# Editing a nanobody against a MazG domain protein

The target is a Myxococcota protein containing the putative catalytic core domain of the NTP pyrophosphohydrolase MazG. The site is mostly helical, with nonpolar side chains among charged, largely acidic ones.

Target sequence: MKASVIRKLAKEHTLEELEAGAESIAENETDTLGVEGDDLGEKLTHVMLAIRIVSRMNAGEDLKDAFRAEMSAVREILENE

Starting nanobody: QVQLQESGGGLVQAGGSLRLSCAASGRADIIFETGWFRQAPGKEREFVAAVGSYVRVTYYADSVKGRFTISRDNAKNTVFLQMNSLKPEDTAVYYCAGRIRFPLNYSEGTFDYWGKGTQVTVSS

The two are predicted to dock like this:
Amino acid sequence: MKASVIRKLAKEHTLEELEAGAESIAENETDTLGVEGDDLGEKLTHVMLAIRIVSRMNAGEDLKDAFRAEMSAVREILENE
Amino acid sequence: QVQLQESGGGLVQAGGSLRLSCAASGRADIIFETGWFRQAPGKEREFVAAVGSYVRVTYYADSVKGRFTISRDNAKNTVFLQMNSLKPEDTAVYYCAGRIRFPLNYSEGTFDYWGKGTQVTVSS
């Protein structure tokens, strides 16, 4: 999982585009967005995190704050004792 | 942190039905997929079903397809497992599990959060 990939997706796509891309990966095993990732699971994880960031932005947060919030939450979980 | 709490287990006759619930609390919004596992005495924990939080995708183990239905109430951070046409082979402790990633497989090692389990006993 790479934070730079997630930030790029959130910057370059609308919520609707990301949701359609996630659905295509999950249901059709097809990456219509050209997402970076080692496999479809990692690609889907990148898209899902970008969806959360864009949802925050649509609710009024700027990209930097939304991105930091979601990456901090993910890092805290992955570093869980 | 995320906490998962199962409920709805119990004793039921073969052919009967039960509905399990899994309530998530804490930072439940970070869970991308919630599933159910079960473990019968002397056996390994096995995958039963899963449902996505944001992308509505469901997946079932072959042994439960057509009998069990997984669903999600996003407003309450609660996942349900409707179990119909129960068989004695379905007797197990059922565990709710959540994950923050979308790996390609449903092995127990891909799940990050676990409930304490609820007993389901199906009598002949």

Every structure and outcome here is a prediction about the interface, untested by experiment. Numbering is sequential along each chain and follows no antibody scheme. Each mutant is built on and compared with the reference, meaning the best design so far.

## R101Y

Binder Arg101 in CDR3 becomes tyrosine. The starting nanobody cannot be placed reliably on the target, so its residues have no assignable contacts. The edit is computed to be unfavorable, and exchanging the charge for a ring leaves the placement uncertain.

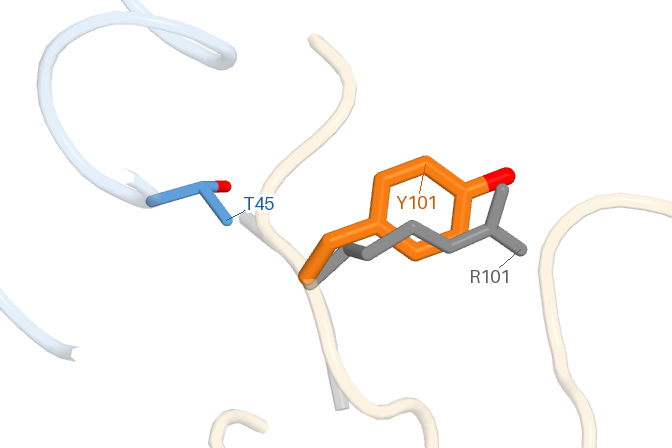
R101Y is shown near target Thr45, with the old side chain gray, the new one orange and the target residue blue. These views use one predicted model apiece and draw its polar contacts as dashes; only those that persist from model to model count as bonds in the text.

## D29W/Y54N/I100N

Binder Asp29 in CDR1 becomes a bulky tryptophan, while Tyr54 in CDR2 and Ile100 in CDR3 become small, polar asparagines. Together they are computed to be unfavorable. No dependable pose emerges to explain why.

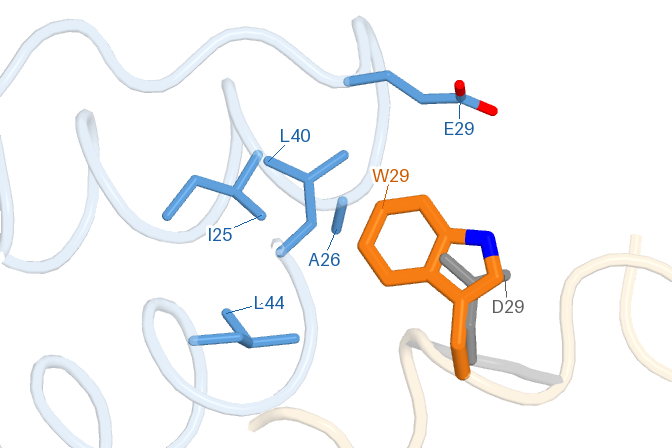
D29W is shown with target Ile25, Ala26, Glu29, Leu40 and Leu44, the old binder laid onto the new pose.

## D29L/Y54A

This mutant removes the charge of binder Asp29 and the ring of Tyr54. It too is computed to be unfavorable. The complex remains unresolved, and the two effects cannot be separated.

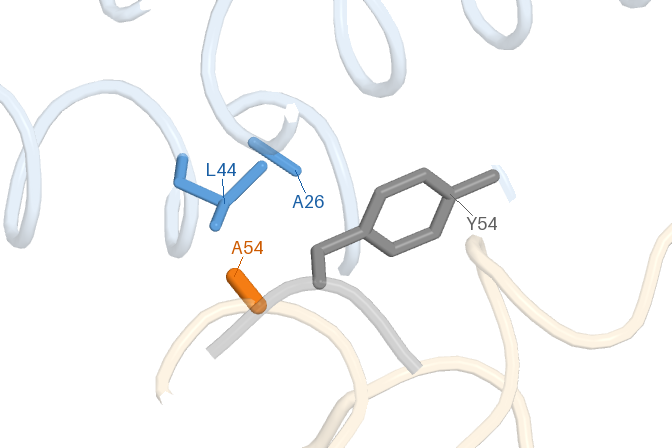
Y54A is shown with target Ala26 and Leu44, the old binder overlaid on the new pose.

## F32L/F102L

Two binder phenylalanines, Phe32 in CDR1 and Phe102 in CDR3, become leucines, which are still hydrophobic but smaller. The computed effect is unfavorable, again without a trustworthy pose. The starting design remains the reference.

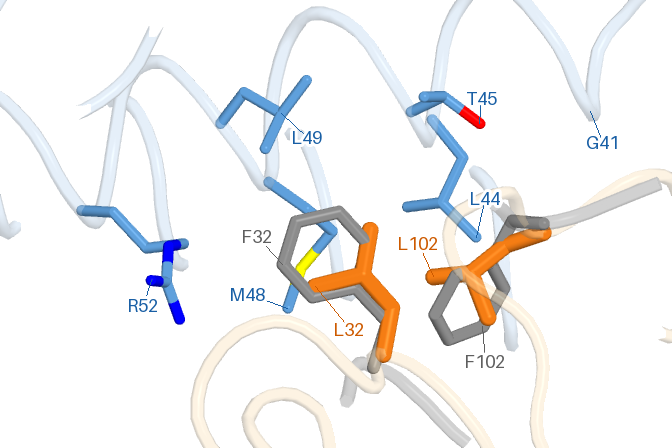
F32L and F102L are shown among target Gly41, Leu44, Thr45, Met48, Leu49 and Arg52.

## I30L/L104M

Binder Ile30 in CDR1 becomes leucine, and Leu104 in CDR3 becomes methionine. The pair is computed to be favorable, and this mutant becomes the reference.

The nanobody now has a well-defined pose. Its Leu30 rests against target Ile77 and makes a backbone hydrogen bond to target Arg52, while its Met104 lies against target Asp39 and Leu40. Moving a branch point and adding a flexible chain may let the loops fit better, though either edit could be responsible.

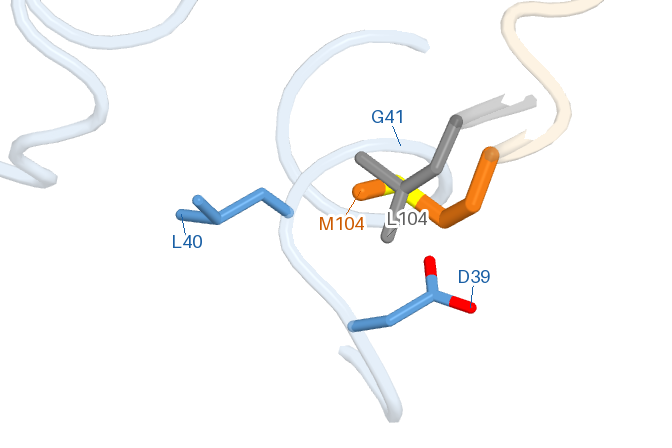
L104M is shown beside target Asp39, Leu40 and Gly41.

## R101F

Binder Arg101, which now touches target Thr45, becomes phenylalanine. This is computed to be unfavorable, and the pose becomes uncertain. Taken with R101Y, it suggests that a rigid ring is a poor substitute for arginine's flexible, charged chain here.

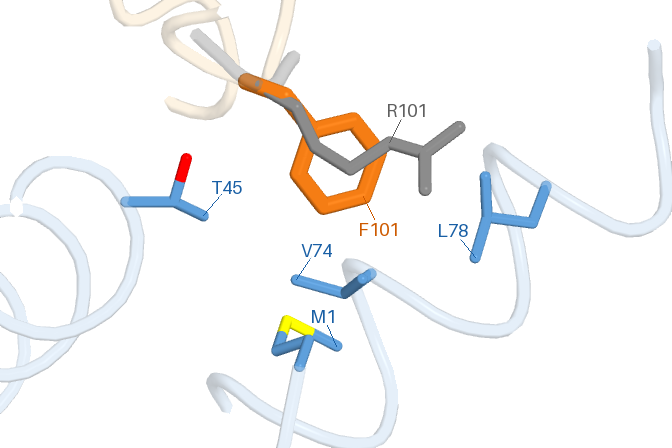
R101F is shown with target Met1, Thr45, Val74 and Leu78.

## L30I/R101L

Binder Leu30, which contacts target Arg52 and Ile77, reverts to isoleucine, and binder Arg101, beside target Thr45, becomes leucine. The result is computed to be strongly unfavorable, with no reliable placement. The reversion may undo the earlier gain, but losing the arginine could matter as well.

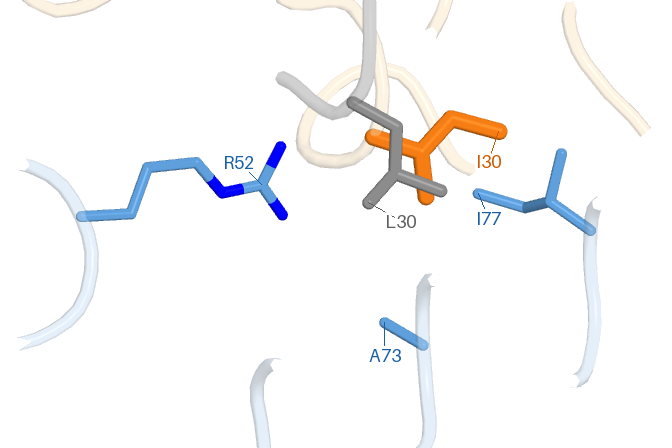
L30I is shown with target Arg52, Ala73 and Ile77.

## I100K

Lysine replaces binder Ile100, which sits against target Ile77 and Leu78. The edit is computed to be unfavorable, and the defined pose is lost. A likely reason is that this nonpolar patch cannot compensate a charged amine for giving up its water.

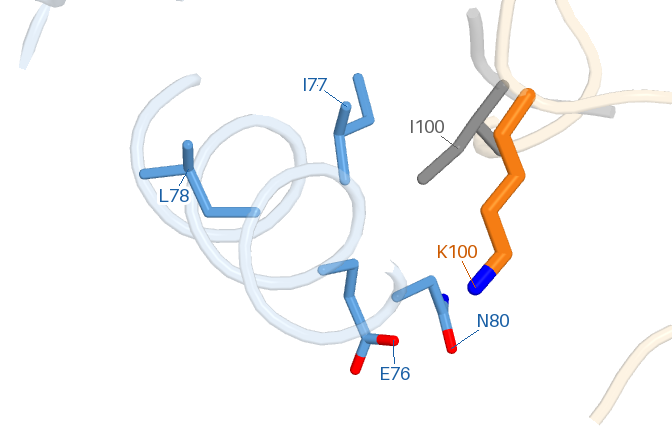
I100K is shown near target Glu76, Ile77, Leu78 and Asn80.

## R27N/L30M/Y54F

Binder Arg27 in CDR1, close to the like charge of target Arg56, becomes asparagine. Binder Leu30, at target Arg52 and Ile77, becomes methionine, and binder Tyr54, on target Met48, loses its hydroxyl. The combination is computed to be unfavorable and cannot be placed with confidence. Any relief of charge repulsion is apparently outweighed.

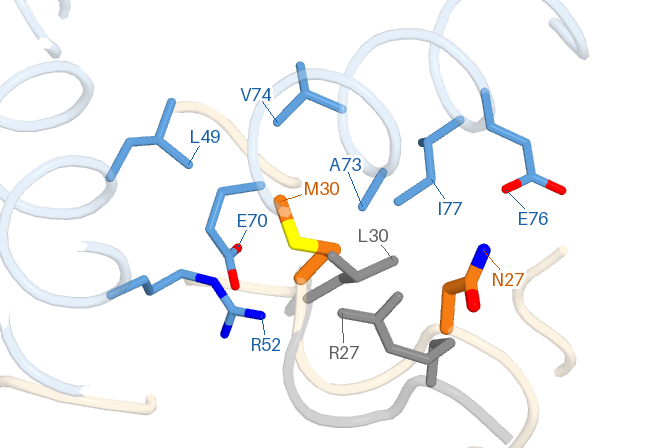
L30M and R27N are shown with target residues including Arg52, Glu70, Ala73 and Ile77.

## V57Y/R101H

Binder Val57 in CDR2, which touches target Ala26, grows to tyrosine, while binder Arg101, on target Thr45, becomes histidine. The computed effect is strongly unfavorable, and the pose is unresolved. Tyrosine may crowd the target helix, although position 101 also receives another ring.

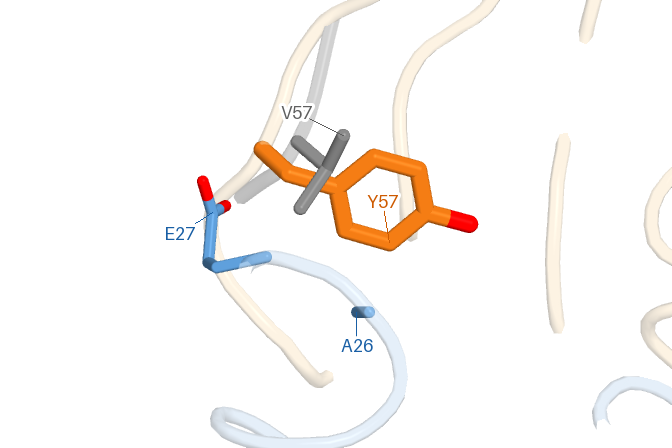
V57Y is shown next to target Ala26 and Glu27.

## L30Q/F32A

Glutamine replaces binder Leu30 at target Arg52 and Ile77. Alanine replaces binder Phe32, which spans target Met48, Leu49 and Arg52. This mutant is computed to be strongly unfavorable. It has no clear placement, plausibly because CDR1 loses so much hydrophobic surface.

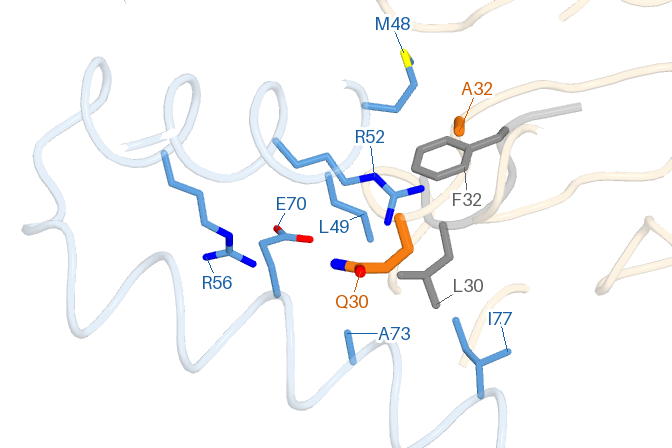
L30Q and F32A are shown with target residues including Met48, Leu49, Arg52 and Ile77.

## F32L/R101F/M104F

Binder Phe32, on target Met48, Leu49 and Arg52, shrinks to leucine. Phenylalanines replace binder Arg101, at target Thr45, and binder Met104, at target Asp39 and Leu40. Redistributing the rings is computed to be strongly unfavorable. With the pose uncertain, no contacts reveal which edit costs most.

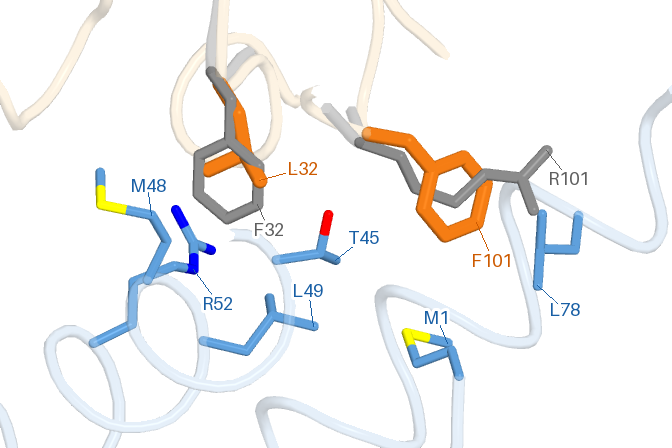
F32L and R101F are shown with target Met1, Thr45, Met48, Leu49, Arg52 and Leu78.

## P103S

Binder Pro103 in CDR3, which makes no consistent target contact, becomes serine. The edit is computed to be favorable and joins I30L/L104M in the reference.

Ser103 only grazes target Gly41. Elsewhere, binder Asp29 gains a salt bridge to target Arg52, binder Arg27 now lies near the like charge of target Arg52 instead of Arg56, and binder Met104 loses contact with target Leu40. Releasing proline's backbone constraint may allow the loops to resettle.

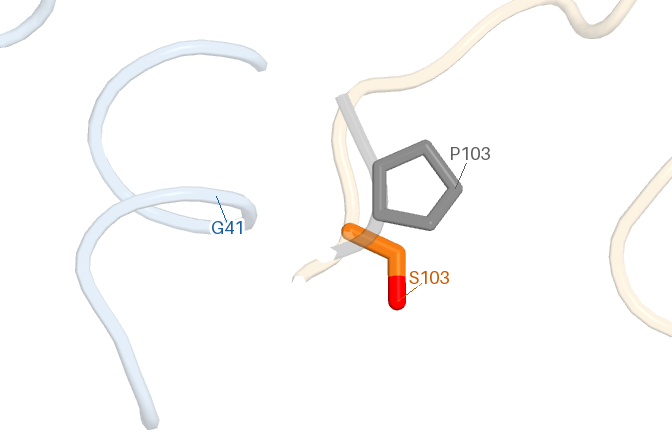
P103S is shown beside target Gly41.

## F32L/R101F

Binder Phe32, now covering target Thr45, Met48, Leu49 and Arg52, becomes leucine, and binder Arg101, on target Thr45, becomes phenylalanine. The pair is computed to be strongly unfavorable.

In the binder, Leu32 reaches only target Met48, Phe101 still touches target Thr45, and Val55 picks up target Met48. The smaller footprint at position 32 is a plausible cost, but R101F was already unfavorable alone.

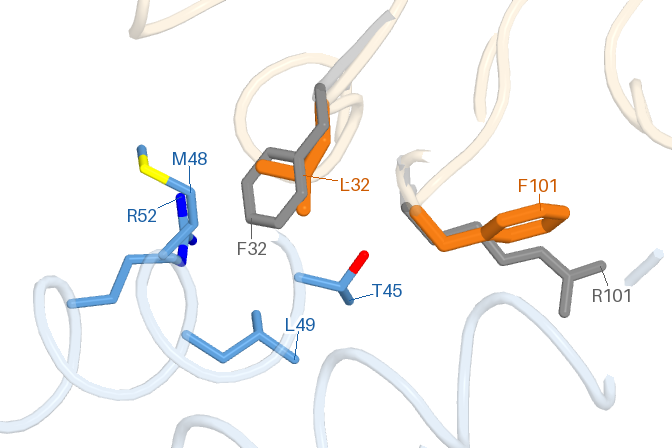
F32L and R101F are shown against target Thr45, Met48, Leu49 and Arg52.

## F32Y/Y54Q/I100V

Binder Phe32, on that same patch, gains a hydroxyl. Binder Tyr54, on target Met48, becomes glutamine, and binder Ile100, on target Val74, Ile77 and Leu78, shortens to valine. These edits are computed to be strongly unfavorable.

Gln54 still touches target Met48, but Tyr32 loses target Arg52 and Val100 loses target Val74. Binder Val55 gains target Met48, while binder Arg101 leaves target Thr45. Several small losses of packing may add up.

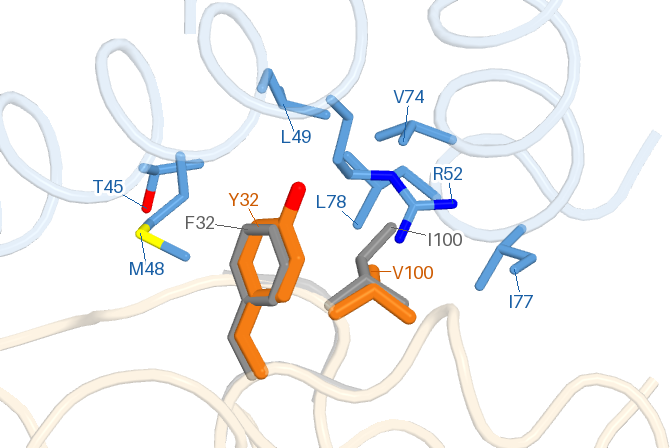
F32Y and I100V are shown with target Thr45, Met48, Leu49, Arg52, Val74, Ile77 and Leu78.

## G52L/F102L/N105K

Binder Gly52 in CDR2 and Asn105 in CDR3, neither in regular contact with the target, become leucine and lysine. Binder Phe102, which touches target Gly41 and Leu44 and makes a backbone hydrogen bond to target Thr45, becomes leucine. The mutant is computed to be strongly favorable, and all three edits enter the reference.

Both new leucines meet target Leu44 and Met48, and the backbone hydrogen bond survives. Lys105 finds no lasting partner. Binder Tyr54 gains contact with target Ile51 and a hydrogen bond to target Arg52, against which binder Leu30 now also rests. Binder Val55 and Arg101 release target Ala26 and Thr45, respectively. Two loops closing over one hydrophobic patch probably explains the gain, though no edit is isolated.

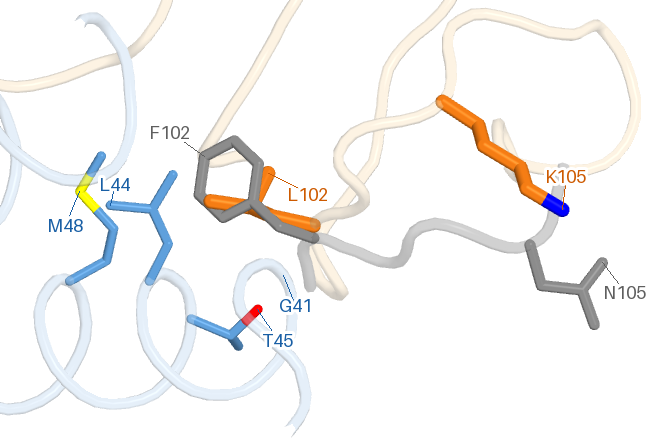
F102L and N105K are shown with target Gly41, Leu44, Thr45 and Met48.

## Y54R

Arginine replaces binder Tyr54, which lies across target Met48, Ile51 and Arg52 and hydrogen-bonds to the last. The computed effect is unfavorable.

Arg54 keeps only target Ile51 of those partners and hydrogen-bonds to target Ser55. Binder Leu52 and Leu102 both lose target Met48. The ring seems to support the neighboring packing, and a positive charge near target Arg52 may add a penalty.

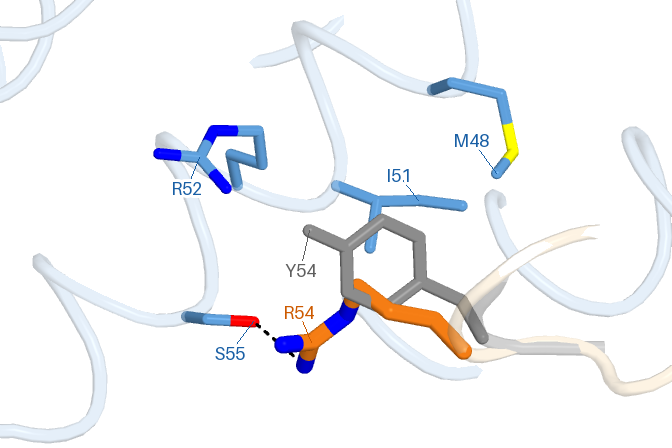
Y54R is shown with target Met48, Ile51, Arg52 and Ser55.

## The resulting design

The best design carries I30L/G52L/F102L/P103S/L104M/N105K. It is computed to be far more favorable than the start, with a confidently predicted interface.

Final nanobody: QVQLQESGGGLVQAGGSLRLSCAASGRADLIFETGWFRQAPGKEREFVAAVLSYVRVTYYADSVKGRFTISRDNAKNTVFLQMNSLKPEDTAVYYCAGRIRLSMKYSEGTFDYWGKGTQVTVSS

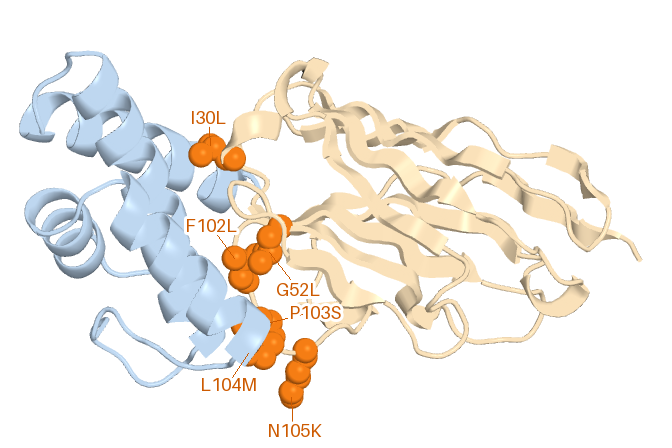
The whole complex is shown with the target pale blue, the binder pale orange and side chains that differ from the start as orange spheres.

## What this target wants from a binder

The predictions favor hydrophobic cover of the target helix from Leu44 to Arg52, especially Met48. The binder supplies it with leucines at 52 and 102 and the rings of Phe32 and Tyr54. A second target patch, comprising Ala73, Ile77 and Leu78, suits aliphatic side chains such as binder Val2, Leu30 and Ile100.

The favored model places polar contacts around this packing. Binder Asp29 and Tyr54 engage target Arg52, binder Tyr59 hydrogen-bonds to the backbone of target Ala26, and binder Tyr113 hydrogen-bonds to target Glu81. In CDR3, serine is preferred to proline at 103, beside Met104, which touches target Leu40 in the final model.

The predictions argue against lysine at binder position 100, arginine at 54, and phenylalanine or tyrosine at 101. Shrinking binder Phe32, making Leu30 polar or enlarging Val57 also looks risky, although that evidence comes only from combined edits.